Scientist: The target is a DUF1871 domain-containing protein from Enterobacterales, with this sequence: MEAFITDIINAWDPMRLAPGRLAPDDEYSSEIKKICQFIQTTEGVNETALAQAIENTFTRAFSDCYKAGEERRIAGEIVDHLIQSS

The starting design is a 94-residue minibinder: GLSEEEKEELIVKVRRKVYRNRREIEHRGFEIIDEIVDVVLSGSSEEERERVKEKLRNKYFRKKKKASAILISLVDELAEEGLYEELEILLDLL

Backbone model:
Amino acid sequence: MEAFITDIINAWDPMRLAPGRLAPDDEYSSEIKKICQFIQTTEGVNETALAQAIENTFTRAFSDCYKAGEERRIAGEIVDHLIQSS
Amino acid sequence: GLSEEEKEELIVKVRRKVYRNRREIEHRGFEIIDEIVDVVLSGSSEEERERVKEKLRNKYFRKKKKASAILISLVDELAEEGLYEELEILLDLL
């Protein structure tokens, strides 16, 4: 689970840190762990709840530097992958 | 000069330093913005520096933006204007 979420978050790269290309691939590891923990501890995770968890996670980590607006798309990619893996 | 990849790498390094020092930058507030503009834009006229400071002061005091977010916007403006020597100076200050 964490590996595919890492792939999605690193490709998204919302803070423009170029993880795995110009910077280490673990730039978002703290945020990814919190997202994984939310999925594992929340019964019946849906796209809306996951989008809110993503927004909360990145806002706490990066405050005003994080620009909200893409969380539903990213949550959709994660949920789609979870459904395919089940 | 710098290759396109070296320019991008410089921008990433500055962004990383801002985020890694975010709490200290936010603690110092506008004071660190003021100091940075004086050093980074030392080659500009005093009038230009004051114009930039006034714009950033508005973001901090009127729009309530945190100092770290203001620094990120400055990084992006410097990169857009091709001011890579100024970005290198900023990297060294952080």

How does it sit?

Colleague: Mostly along its first helix. Binder Val12 and Tyr19 lie against target Leu17, with Tyr19 also reaching Met15, Phe62 and Cys65. Binder Glu8 forms a salt bridge with target Arg21, Arg16 and Arg20 with target Glu27, and Asp76 with target Arg16. Binder Lys66 and Ala69 meet target Asp64. All structures, and all judgments of whether binding rises, falls or holds, are computed rather than measured.

Scientist: Is the V12L/R20Y/R22D design a tighter or a looser binder than the start?

Colleague: Much looser, by prediction. Originally, binder Val12 touches target Leu17, Arg20 pairs with Glu27, and Arg22 hydrogen-bonds to the Ala61 backbone. The variant has no reliable placement. Removing positive charges and adding a negative one near an acidic surface may hurt, but the mutations can't be separated.

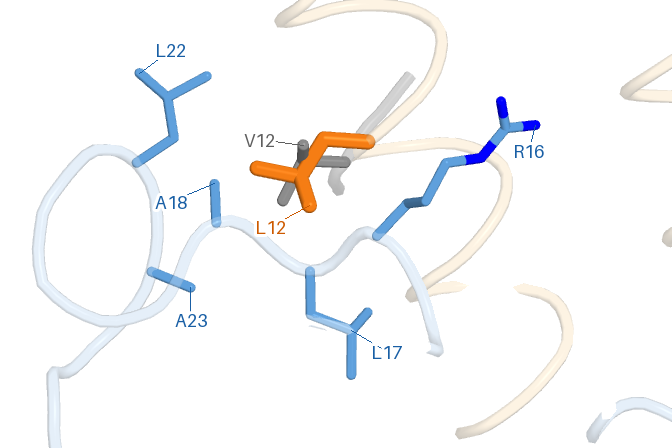
V12L near target Leu17, Ala18 and Leu22, with the old side chain gray, the new one orange and target residues blue. In every panel, a dashed line is a polar contact in that particular model; the text follows the consensus of the predictions, so the two can differ.

Scientist: Does I72M improve binding, or is it a liability?

Colleague: It's a serious predicted liability. Binder Ile72, in the fourth helix, only grazes target Cys65, and with methionine the binding arrangement becomes uncertain. So small a contact doesn't explain the loss; perhaps the branched isoleucine supports the binder's own packing.

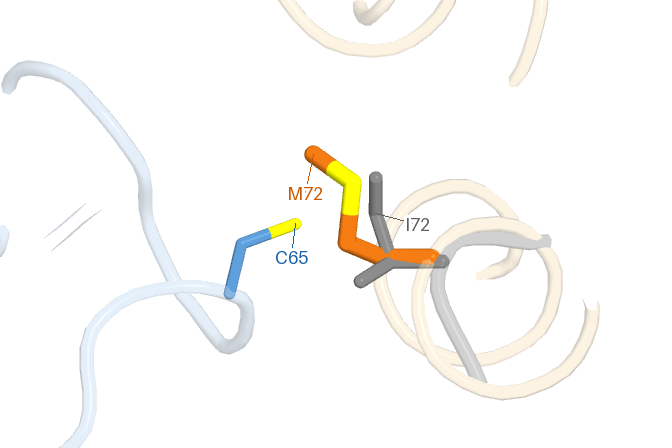
I72M laid onto the earlier design's pose, beside target Cys65.

Scientist: Would swapping to R22M improve our hit?

Colleague: No, it's an expected setback. Binder Arg22 donates a hydrogen bond to the target's Ala61 backbone and rests against Phe62. Methionine can't make that bond and merely brushes Ala61. Binder Lys65 picks up the bond, but Glu26 and Lys66 lose theirs to target Ser63 and Asp64. That wider rearrangement may be the cost.

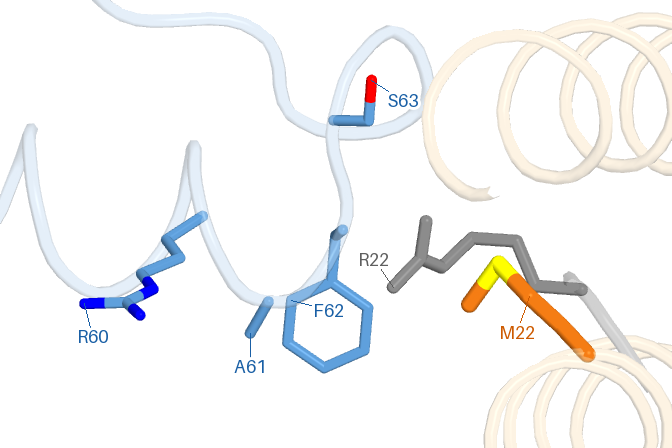
R22M with target Arg60, Ala61, Phe62 and Ser63.

Scientist: Does E8V/V12L/R22M sacrifice binding strength?

Colleague: Yes, predicted strength falls. Valine can't reproduce binder Glu8's salt bridge with target Arg21, leucine adds bulk where Val12 meets Leu17, and R22M is already unfavorable alone. With no trustworthy model of this complex, the blame can't be divided.

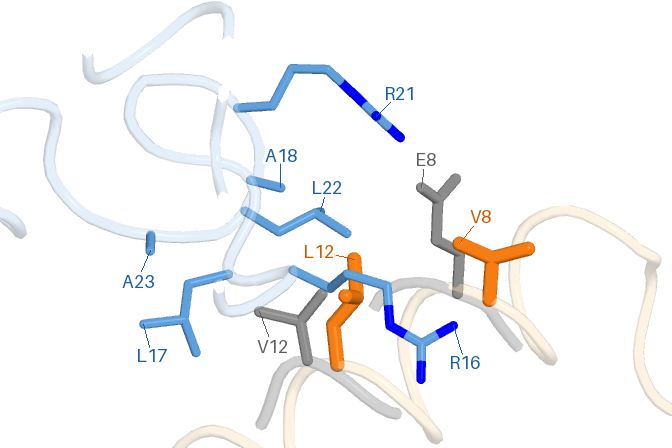
V12L and E8V near target Leu17, Arg21 and Leu22.

Scientist: Is R15K tighter or looser?

Colleague: Looser, in the prediction. Binder Arg15 lies along target Arg16, despite their like charges, and hydrogen-bonds to the Met15 backbone. The lysine version doesn't settle into a dependable position. Since charge is conserved, I infer that arginine's reach and flat, hydrogen-bonding guanidinium group matter.

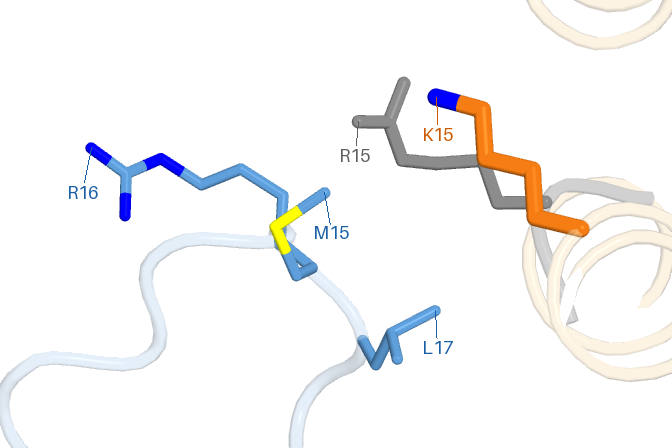
R15K beside target Met15, Arg16 and Leu17.

Scientist: Does E8H/E9Q/R22K help or hurt?

Colleague: It's predicted to hurt. Histidine removes the negative charge facing target Arg21, glutamine replaces a glutamate that skims Leu22, and lysine shortens the side chain reaching Ala61. The new placement is unresolved, so no single cause stands out.

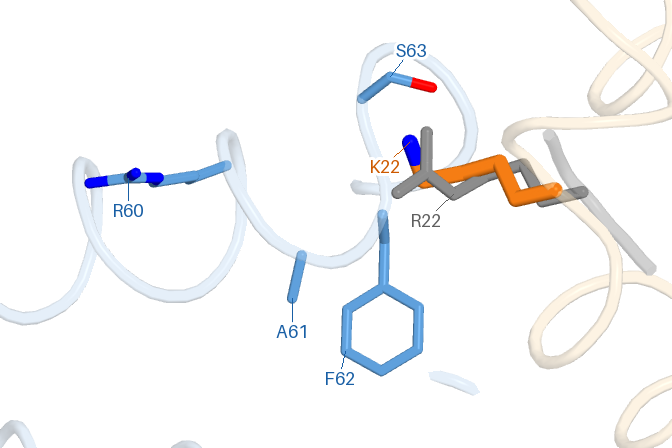
R22K with target Arg60, Ala61, Phe62 and Ser63.

Scientist: Would E9N be a step up?

Colleague: No, it's computed as a lateral change. Asparagine sits more fully against target Leu22 than binder Glu9 does, while binder Arg15 loses its bond to the Met15 backbone. A small polar group probably gains little from a leucine.

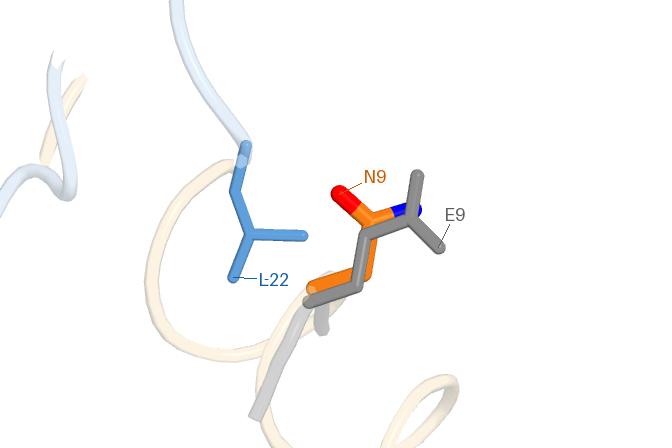
E9N beside target Leu22.

Scientist: Does R20K give up any strength?

Colleague: No, predicted strength is about preserved. Binder Arg20's salt bridge with target Glu27 disappears, and lysine finds no lasting partner. That bridge seems dispensable here, perhaps because binder Arg16 also pairs with Glu27. The start remains the best design so far.

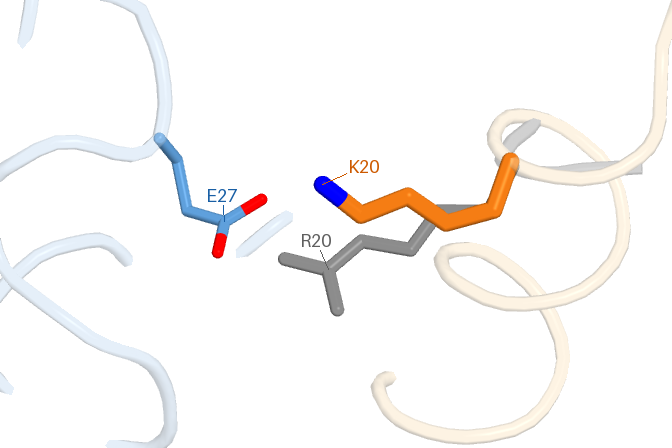
R20K near target Glu27.

Scientist: Is E9Y/K64G a tighter or a looser binder?

Colleague: Far tighter, as modelled, and it becomes the best design so far. Binder Tyr9 rests against target Leu22, which glutamate hardly reached, and an aromatic ring suits that hydrophobic side chain. Loop position 64 only skims target Asp64 before and after, though glycine may ease the loop's turn. Binder Arg15's hydrogen bond also moves to the target's Arg16 backbone. The ring is an appealing explanation, but neither mutation is isolated.

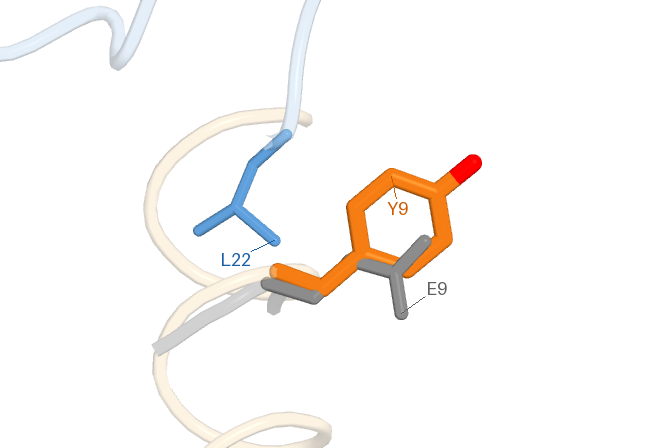
E9Y beside target Leu22.

Scientist: On that background, is Y9I/R15K/K65T an improvement or a liability?

Colleague: A large liability, computationally, and the binder sits differently. Ile9 touches target Leu17 as well as Leu22. Lys15 gives up arginine's hold on target Arg16 and just grazes Cys65, while Thr65 loses lysine's faint contact with Asp64. R15K is suspect from its earlier result, but the others may contribute.

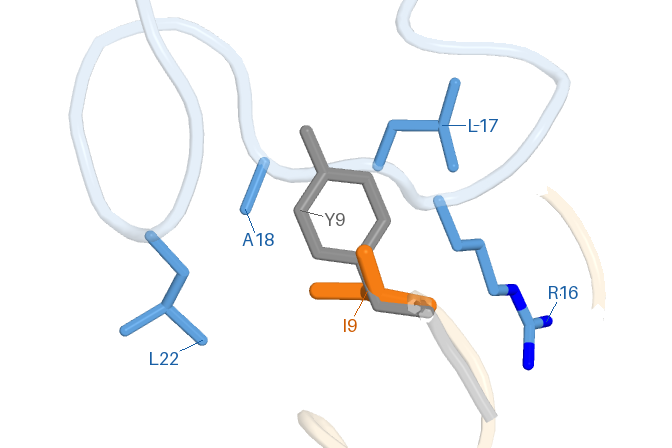
Y9I, with the old binder laid onto the new pose, near target Leu17 and Leu22.

Scientist: Would swapping to K66S improve our hit?

Colleague: Yes, it's a predicted improvement, and we carry it forward. Binder Lys66 hydrogen-bonds to target Asp64 through its backbone. Serine keeps that bond and adds one from its side chain. A short hydroxyl, well placed, apparently serves this aspartate better than a long, flexible positive charge.

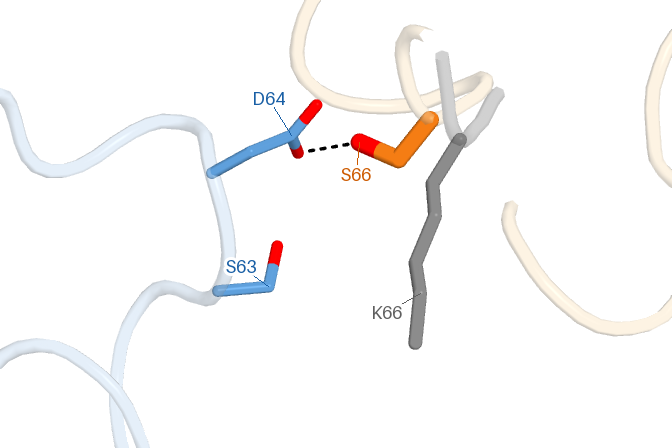
K66S with target Ser63 and Asp64.

Scientist: Does S42A cost binding strength?

Colleague: No, it's expected to hold about level. Neither serine nor alanine in this binder loop makes a persistent target contact, so the hydroxyl has no interface role to lose. We keep Ser42.

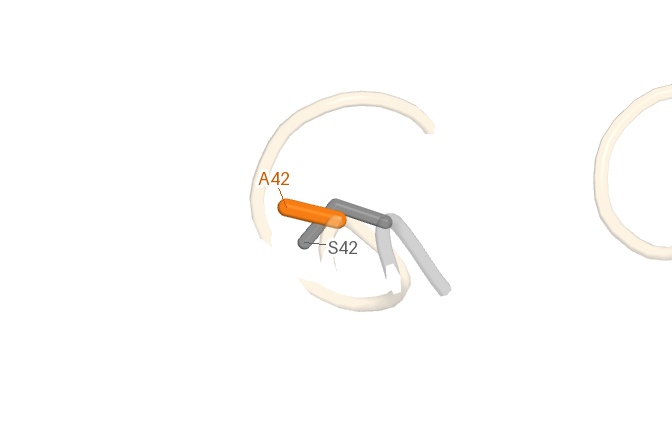
S42A, with no target residue close enough to be drawn.

Scientist: Tighter or looser with E8R?

Colleague: Much looser, the prediction says. Binder Glu8 pairs with target Arg21 and lies against Leu22. Arginine loses the salt bridge and scarcely meets Leu22. Elsewhere, binder Ala69 leaves target Asp64, and Arg15 gains a bond to the Met15 backbone. This lone charge reversal suggests Arg21 needs an acidic partner, which fits the designs containing Val8 and His8.

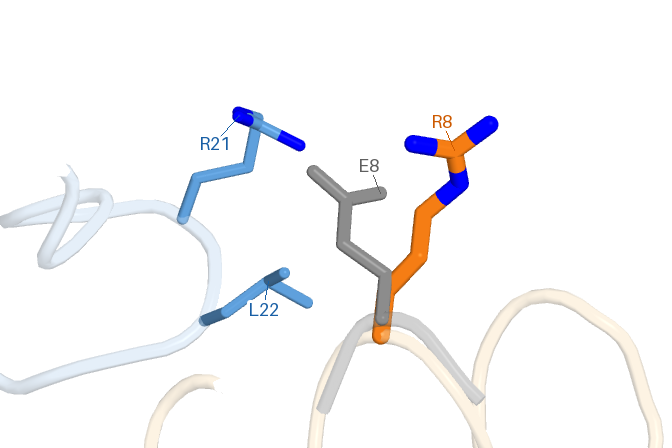
E8R with target Arg21 and Leu22.

Scientist: Is E8Y/R16N/A69L a benefit or a liability?

Colleague: A major modelled liability. Binder Tyr8 keeps contact with target Leu22 but loses the Arg21 bridge. Asn16 trades arginine's salt bridge with target Glu27 for a hydrogen bond and no longer touches Pro24. Leu69 reaches Cys65 as well as Asp64, while binder Arg15 loses its bond to the target's Arg16 backbone. The lost charge pairs plausibly outweigh the added packing.

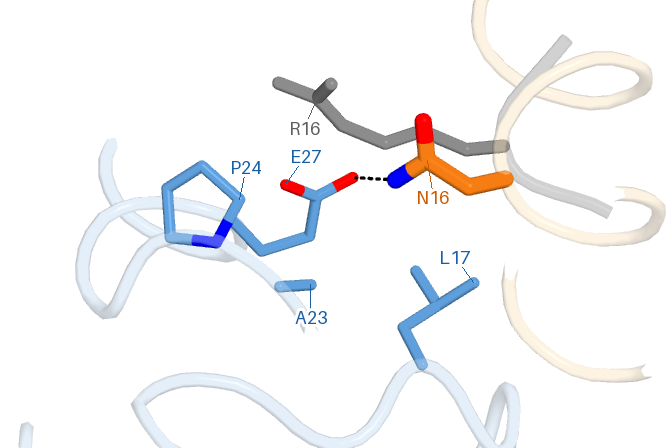
R16N near target Leu17, Ala23, Pro24 and Glu27.

Scientist: Would A79E give us a better hit?

Colleague: No, the predicted move is sideways, so it isn't kept. Binder Ala79 has no regular target contact, while glutamate forms a salt bridge with target Arg16. Binder Arg15's hydrogen bond shifts back to Met15. Binder Asp76 already pairs with that target arginine, so another acid may add little.

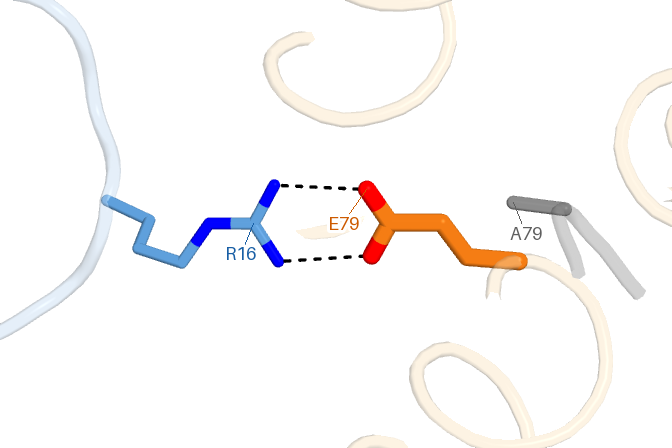
A79E beside target Arg16.

Scientist: Does Y19L/S45G/Y84F sacrifice strength?

Colleague: No, computed strength improves, making this the best design so far. Binder Leu19 touches target Met15, Leu17, Phe62 and Cys65, just as tyrosine does, and a compact hydrophobic side chain may fit that patch better. Binder Arg20 gains a bond to the target's Glu27 backbone and a salt bridge with Glu31. Arg15 bonds to Met15, though binder Arg16 leaves Pro24. Positions 45 and 84 stay clear of the target, but indirect effects can't be excluded.

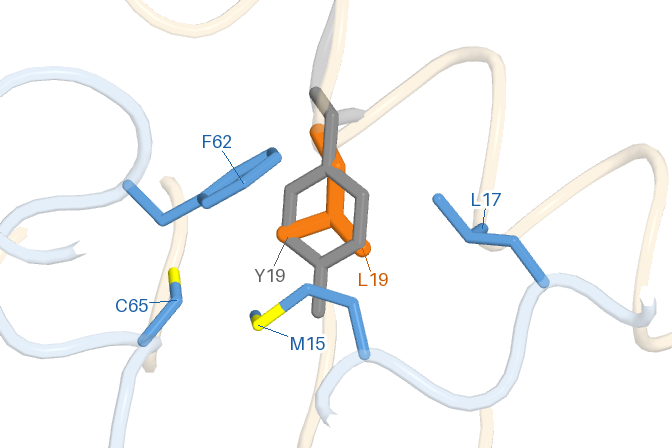
Y19L among target Met15, Leu17, Phe62 and Cys65.

Scientist: Is R22S/G64H tighter or looser?

Colleague: Neither; predicted affinity roughly matches, and we leave it aside. Binder Arg22 here bonds to the target's Arg60 and Ala61 backbones and lies against Phe62 and Ser63, whereas serine only brushes Ala61. His64, like glycine, skims target Asp64. Binder Glu26 is no longer close to Asp64, and relief of that repulsion might compensate. So Arg22 isn't indispensable in this setting, despite the methionine result.

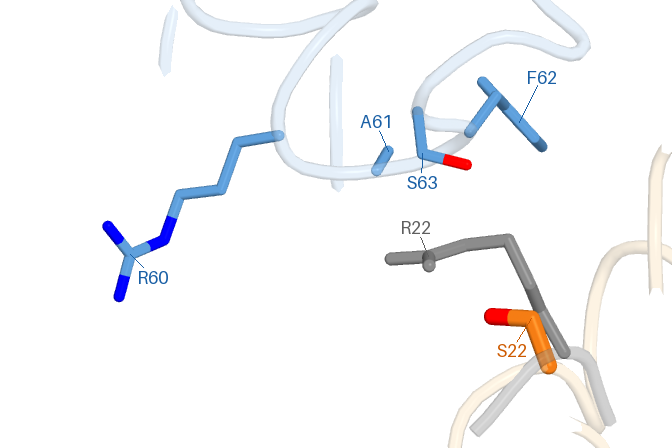
R22S with target Arg60, Ala61, Phe62 and Ser63.

Scientist: Does V52I/N58E/S66K improve binding, or count against it?

Colleague: It counts against predicted binding. Positions 52 and 58, in the binder's third helix, stay off the interface. Lys66 keeps the backbone bond and leans against target Asp64, but serine's side-chain bond is gone. That mirrors the isolated K66S gain, so the reversal is the likeliest cause.

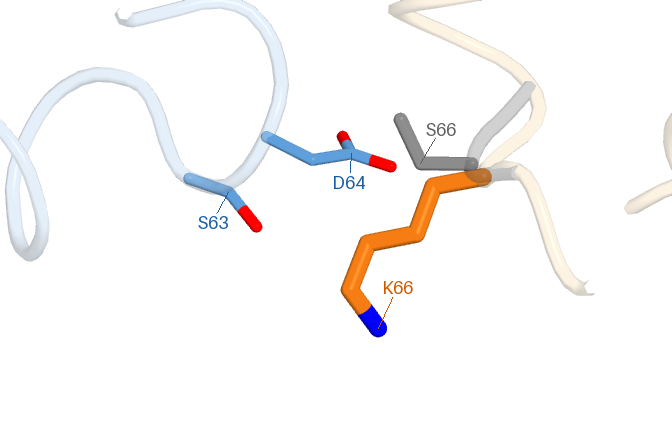
S66K with target Ser63 and Asp64.

Scientist: Which design is best overall?

Colleague: The one carrying E9Y/Y19L/S45G/K64G/K66S/Y84F. It's predicted to bind far better than the start, with a confidently modelled interface. Its sequence is: GLSEEEKEYLIVKVRRKVLRNRREIEHRGFEIIDEIVDVVLSGSGEEERERVKEKLRNKYFRKGKSASAILISLVDELAEEGLFEELEILLDLL

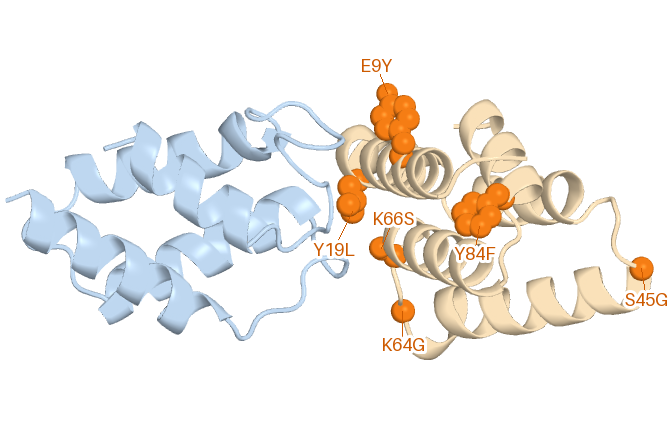
The final complex, with the target pale blue, the binder pale orange and side chains that differ from the start as orange spheres.

Scientist: So what does this target want from a binder?

Colleague: The predictions favor a helix with hydrophobic contacts flanked by matched charges. Binder Tyr9 and Val12 cover target Leu22, and Val12 and Leu19 cover Leu17, with Leu19 also meeting Met15, Phe62 and Cys65. The evidence for Tyr9 and Leu19 comes from combined mutations.

They also favor an acid at binder position 8 for target Arg21, arginine at 15 to bond to the target backbone, and serine at 66 for Asp64. Binder Arg16 and Arg20 serve target Glu27, and Asp76 serves target Arg16, though lysine is tolerated at 20 in the starting design.

They disfavor removing or reversing the charge at 8, lysine at 15, and methionine at 22 or 72. An extra salt bridge at the edge, as with Glu79, brings no clear predicted gain.